# A helical minibinder against a lipocalin-like domain

A tryptophan on a short stretch of helix, next to a loop rich in aromatic and aliphatic side chains, is the landmark of this site. The target is a lipocalin-like domain-containing protein from Flavobacteriaceae, and the binder has 73 residues and two helices. All structures and binding effects here are computed, not measured.

Target sequence: MGNLIYKLFLIVILSLTFTSCNNDDDKNDLESLNGDYSGTFTVVYLNGDTFSNAVTLSFNEGKNYKSSGNGNNNDFYPAGGSGPYEMRNSKITFSDNNIWLAHFDWNLILSGEYGYSINGNELNIFANRTEFGLYKYELLK

Starting binder: QEKLSKEELEKYIKYYEEEYEYYYKLYEYYKEKILSGSSGSSSEAISEAKKAAYRLDQIQDQMMKAMRQYYAQ

A model of the two together, with the target as the first chain:
Amino acid sequence: MGNLIYKLFLIVILSLTFTSCNNDDDKNDLESLNGDYSGTFTVVYLNGDTFSNAVTLSFNEGKNYKSSGNGNNNDFYPAGGSGPYEMRNSKITFSDNNIWLAHFDWNLILSGEYGYSINGNELNIFANRTEFGLYKYELLK
Amino acid sequence: QEKLSKEELEKYIKYYEEEYEYYYKLYEYYKEKILSGSSGSSSEAISEAKKAAYRLDQIQDQMMKAMRQYYAQ
């Protein structure tokens, strides 16, 4: 009984979110995204521990991103990530083209799919990586 | 992006192979705990198996990048 009601509830929720297919919004956000940003990258792990580091992030005319900062050997943070990015379905997907040593924590490299919000000069990029924690880039232009 | 030499790429590929072996064994260990029905640790074993599987996918991606760069030289 509860399992069937839960499944029906999920279907209704998904139906209500069908309005997210709007390529015009992604193109406007793509243009407004261009430029150089700086701020803080934060991870809140499942156990409540945190990682935090200053970061810069640039977007070059809708094609490539570059993330930079100072590495931190104590946290296995390489500081970086660069390659193409794509905006679709209100998400940014970062495709890191670099090769990293195995001793780095590769989850700390800007790569993969993120949610985002743009408010004037403020850019927030976030992902809830279920088995690891909450990853956030809080950036200003 | 810095271009790595063939020698550097061989070192990276070797490390990736070693890391893959480690996490594959870790994945198998937790998968066996799940299948054996070990009490009290099922949710932890499932989470650890998923983490290991995710890392295996990451290692495979890095290995493919390194191999593509190696054979392009």

Substitutions are always in the binder. Each design is made from, and compared with, the working design, meaning the best so far.

## The two binder helices

The first design is p.Gln1Leu/p.Tyr16Phe, at the amino terminus and in helix 1. The starting binder cannot be placed reliably on the target, so neither residue has known contacts. The pair ranks lower and is dropped. Placement remains uncertain, leaving no structural explanation.

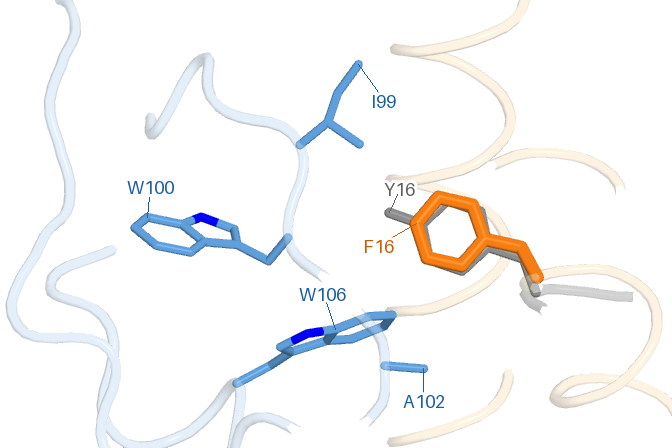
Binder p.Tyr16Phe, with the old side chain gray, the new one orange, and target Ile99, Trp100, Ala102 and Trp106 blue. Here and below, any dashes link polar atoms that lie close in one sampled model; only those that persist from model to model count as bonds in the text.

In helix 2, p.Ile59Val shortens another side chain with no assignable partner. Predicted affinity is essentially unchanged, and isoleucine stays. The valine lies against target Trp106, a reasonable hydrophobic pairing that brings no evident advantage.

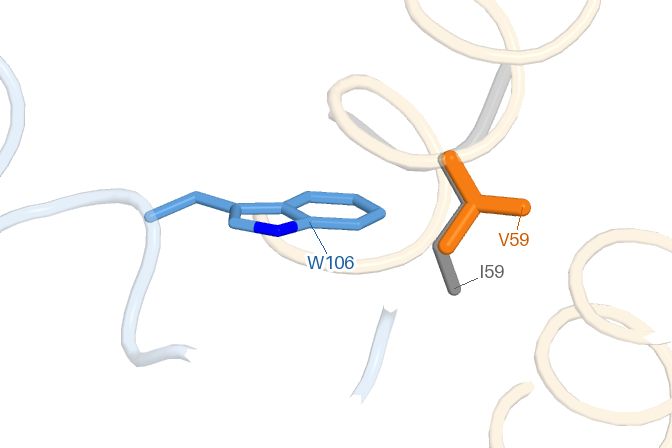
Binder p.Ile59Val beside target Trp106.

Next, p.Glu48Asn removes a negative charge from helix 2, again where contacts are undefined. It is predicted to strengthen binding greatly and gives the new working design. The complex now has a defined arrangement, although Asn48 makes no consistent target contact. Nearby binder Lys51 meets target Glu131, so relief of charge repulsion is one possible reason.

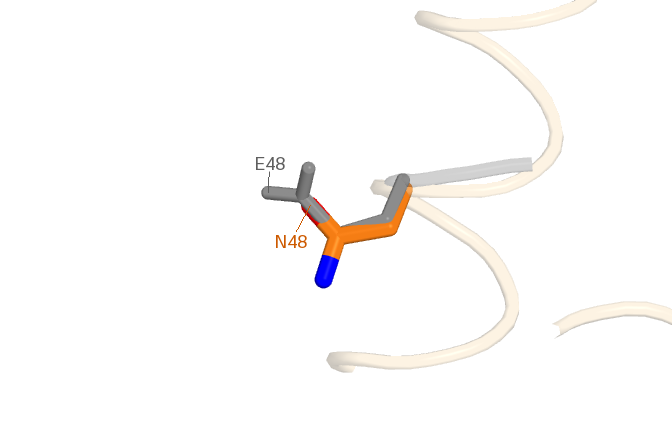
Binder p.Glu48Asn, with no target residue near enough to draw.

## Along the target's loop

With p.Lys65Gln, helix 2 loses a lysine that forms a salt bridge with target Asp96, hydrogen-bonds to the backbone of Asp96 and Asn98, and rests against Asn97. Predicted affinity decreases sharply. The binder no longer docks convincingly, probably because a shorter, neutral amide cannot replace an ammonium group among these oxygens.

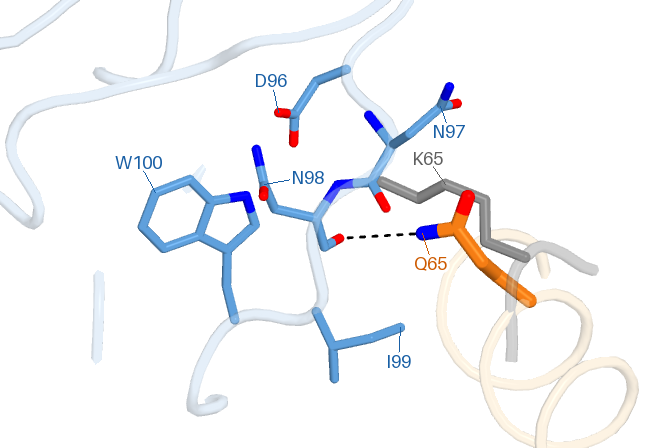
Binder p.Lys65Gln with target Asp96 through Trp100.

In p.Tyr12Glu/p.Tyr15Arg, two helix 1 rings give way to charges. Tyr12 contacts target Ile99 and Leu101, while Tyr15 touches target Leu101 and His103 and hydrogen-bonds to the Leu101 backbone. This design is far inferior by the score, and its placement is uncertain. Losing cover for the hydrophobic loop is a plausible cause, but the two effects cannot be separated.

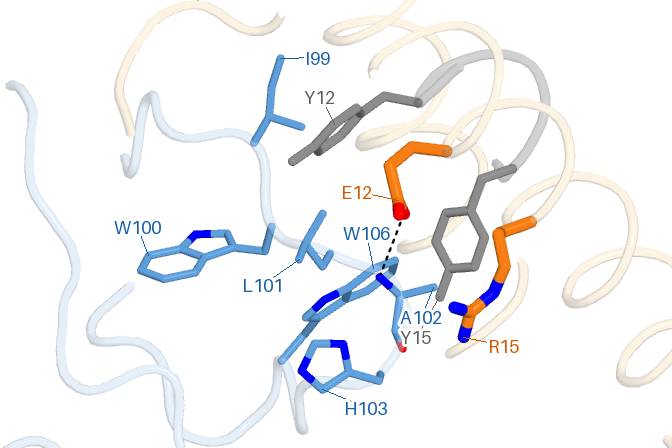
Binder p.Tyr12Glu/p.Tyr15Arg near target Ile99, Leu101 and His103.

The pair p.Gln1Ser/p.Tyr12Phe alters Gln1, which has no stable partner, and removes the hydroxyl from the ring against target Ile99 and Leu101. It ranks lower. Phe12 keeps that packing and Ser1 stays free, so the contacts do not explain the loss.

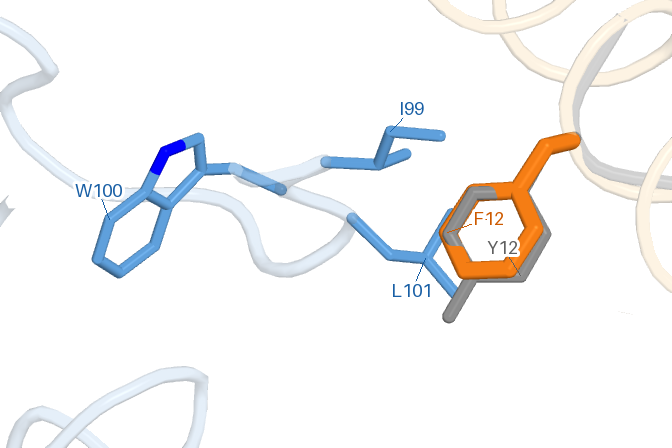
Binder p.Tyr12Phe with target Ile99, Trp100 and Leu101, the old binder superposed on the new pose.

Alone, p.Gln1Ala trims the same unengaged glutamine. Predicted affinity decreases. Ala1 only grazes target Asn98, which offers no clear reason.

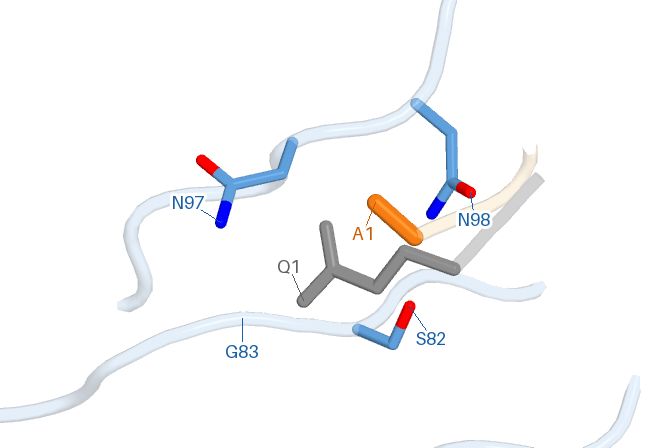
Binder p.Gln1Ala near target Ser82, Gly83, Asn97 and Asn98.

## The helical faces and their margins

On helix 2, p.Lys51Leu replaces a lysine lying against target Glu131 and Phe132. The design ranks far lower. Leucine retains Phe132 but loses Glu131, suggesting that this spot suits a side chain with both a hydrocarbon stem for the ring and a positive tip for the acid.

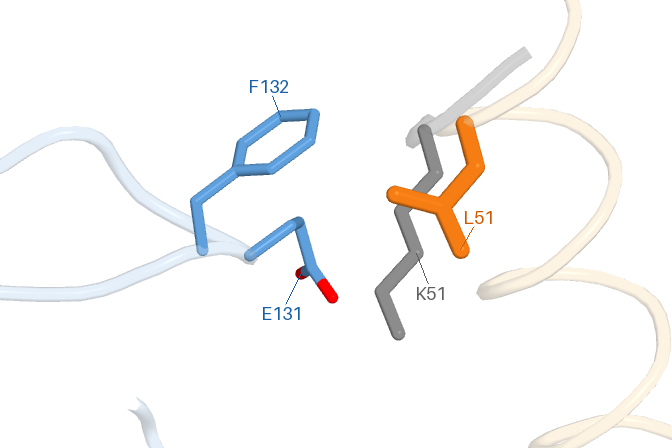
Binder p.Lys51Leu beside target Glu131 and Phe132.

Back on helix 1, p.Tyr16Ser removes a ring that contacts target Ile99 and Trp106 and hydrogen-bonds to the Trp100 backbone. It is predicted to weaken binding severely, and no reliable complex emerges. Serine has a hydroxyl but presumably lacks the reach and packing surface to stand in for tyrosine.

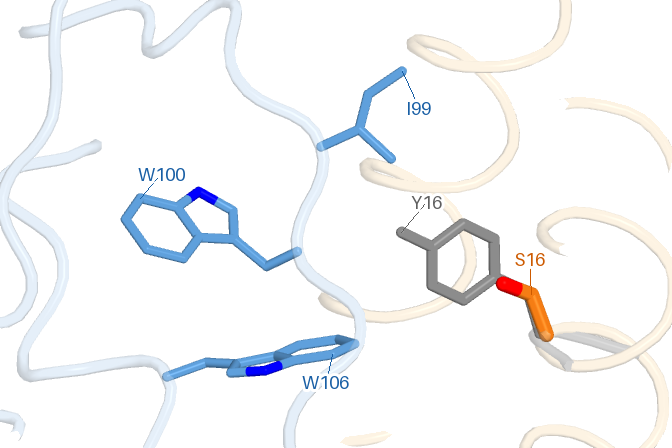
Binder p.Tyr16Ser with target Ile99, Trp100 and Trp106, the variant superposed on the earlier pose.

Farther along, p.Lys33Leu changes a residue with no persistent target contact. The result is far inferior by the score. Leu33 is equally unengaged, and binder Lys65 gains packing against target Ile99; neither observation accounts for the drop.

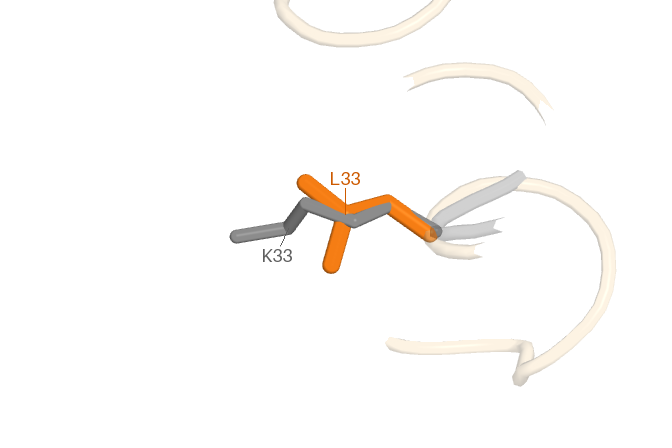
Binder p.Lys33Leu, the old binder superposed on the new pose, with no target residue close enough to show.

In helix 2, p.Ala66Met enlarges a residue that just brushes target Ile99. Predicted affinity decreases steeply. Methionine does pack against Ile99, and binder Tyr16 gains a hydrogen bond to the target's Ala102 backbone. However, binder Tyr12 and Tyr16 lose Ile99, and Tyr15 loses target His103, so the added bulk seems to displace helix 1.

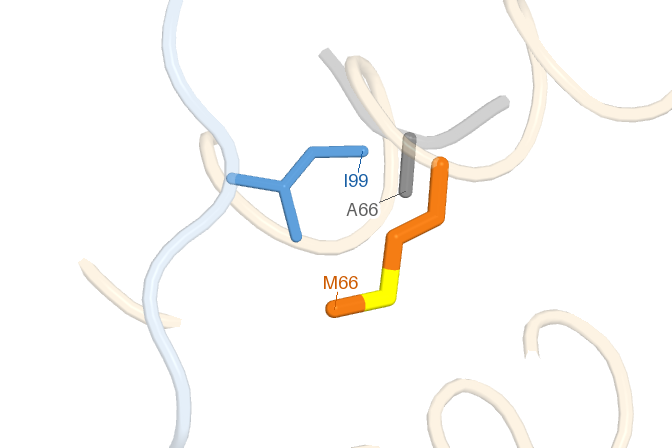
Binder p.Ala66Met beside target Ile99.

At the amino terminus, p.Gln1Asn shortens the partnerless glutamine by one carbon. The design ranks lower. Asn1 touches target Asn98 and hydrogen-bonds to it through its own backbone, so the loss is unexplained: an added contact need not improve a prediction.

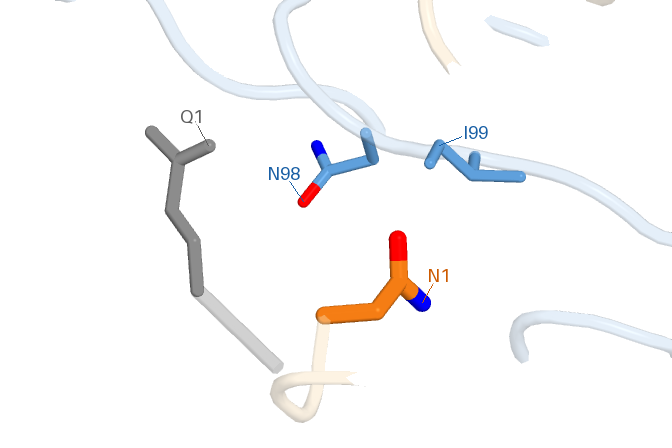
Binder p.Gln1Asn with target Asn98 and Ile99, the old binder superposed on the new pose.

The pair p.Leu4Phe/p.Lys51Met changes a loop leucine resting on target Ile99 and the lysine against target Glu131 and Phe132. It is predicted to weaken binding greatly, and the docking becomes uncertain. Crowding at Ile99 or loss of the lysine's charge could be responsible; the latter would agree with p.Lys51Leu.

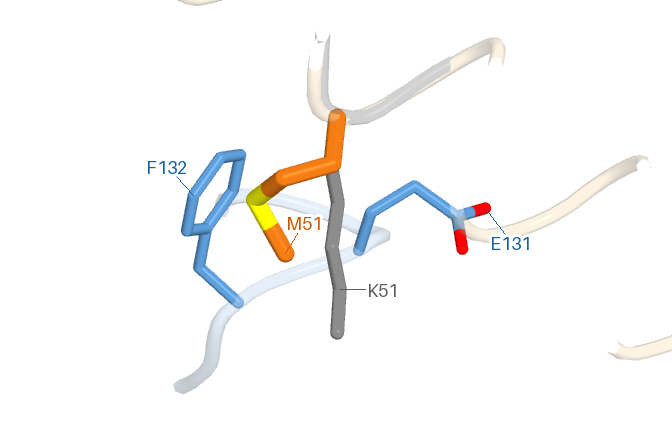
Binder p.Lys51Met with target Glu131 and Phe132, the variant superposed on the earlier pose.

## Around the target's short helix

The working design still carries only p.Glu48Asn when p.Ile13Met/p.Tyr54His is added. Ile13, in helix 1, has no regular target contact; Tyr54, in helix 2, hydrogen-bonds to target Asn107 and packs against it and Phe132. Predicted affinity increases, and both substitutions are carried forward.

His54 keeps the hydrogen bond and the Phe132 contact, while Met13 stays off the target. Binder Arg55 gains a hydrogen bond to the backbone of target Phe104, and binder Tyr15 leaves target His103. A smaller ring may let helix 2 settle better, though Met13 could also contribute.

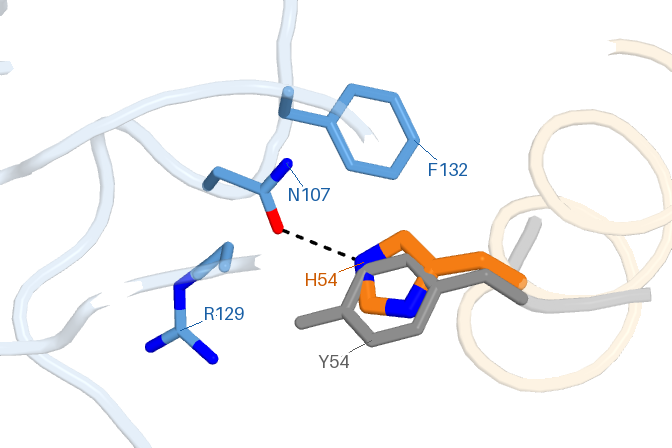
Binder p.Tyr54His with target Asn107, Arg129 and Phe132.

On this background p.Ile59Val returns, with the isoleucine now seen against target Trp106. It is inferior by the score. Valine still meets Trp106, and binder Lys65 picks up target Ile99. Isoleucine's extra carbon may matter only once the binder is well seated, which would fit the earlier neutral result.

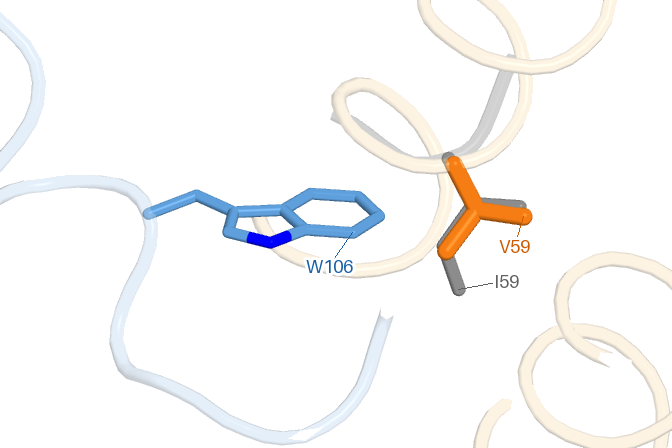
Binder p.Ile59Val against target Trp106.

Both helices change in p.Tyr16Ile/p.His54Gln. Tyr16 hydrogen-bonds to the target's Trp100 backbone and touches Trp106; His54 hydrogen-bonds to target Asn107 and touches Phe132. The design ranks far lower, without a dependable placement. Isoleucine lacks a hydroxyl and glutamine lacks a ring, and either loss might be responsible.

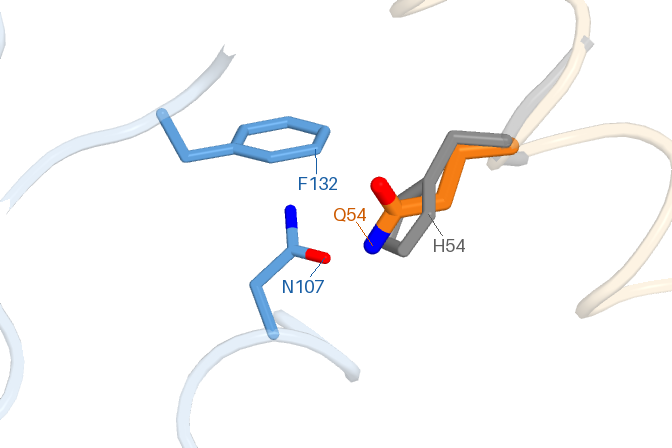
Binder p.His54Gln near target Asn107 and Phe132.

In helix 1, p.Tyr15Asp replaces a tyrosine that by now has no lasting target contact. It is predicted to strengthen binding and is kept. Asp15 only skims target Ala102 and His103, while binder Tyr16 gains packing against Ala102. Removing an idle ring may let the helix approach the loop more closely.

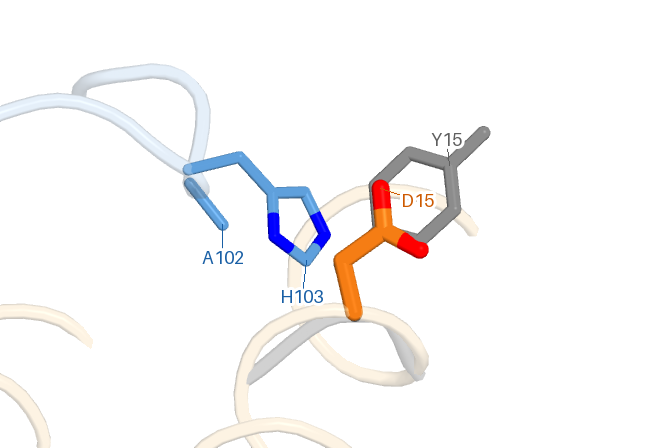
Binder p.Tyr15Asp with target Ala102 and His103, the old binder superposed on the new pose.

## The whole interface

The best design is p.Ile13Met/p.Tyr15Asp/p.Glu48Asn/p.Tyr54His. It ranks far higher than the start, and its interface is predicted with confidence.

Final binder: QEKLSKEELEKYMKDYEEEYEYYYKLYEYYKEKILSGSSGSSSEAISNAKKAAHRLDQIQDQMMKAMRQYYAQ

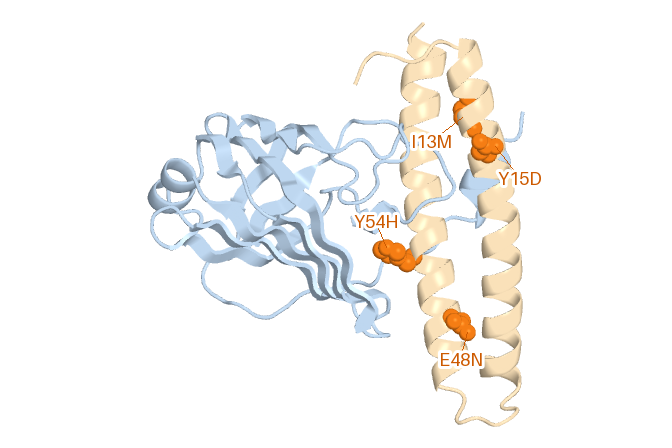
The final complex, with the target pale blue, the binder pale orange, and side chains that differ from the start as orange spheres.

The predictions favor surrounding target Trp106 with binder Tyr16, Arg55, Gln58, Ile59 and Gln62. Isoleucine supplies hydrophobic bulk, while the others combine packing with hydrogen bonds to the target: Tyr16 and Gln62 to the Trp100 backbone, Arg55 to the Phe104 backbone, and Gln58 to Asn107.

Along the loop, they favor covering target Ile99 with binder Leu4, Tyr12 and Gln69, and keeping Gln1, which in the final model hydrogen-bonds to the Ile99 backbone. Binder Glu19 offers a polar partner to target His103, and His54 a small polar ring between target Asn107 and Phe132. Long, positive side chains suit both acidic flanks: binder Lys65 at target Asp96, and Lys51, alongside Ser47 and Lys50, at target Glu131.

The modelled preference is for asparagine over glutamate at binder position 48 and, once the ring there is idle, aspartate over tyrosine at 15. The predictions argue against neutralizing Lys51 or Lys65, shrinking Tyr16, enlarging Ala66, or assuming that a residue off the interface, such as Lys33, is free to change.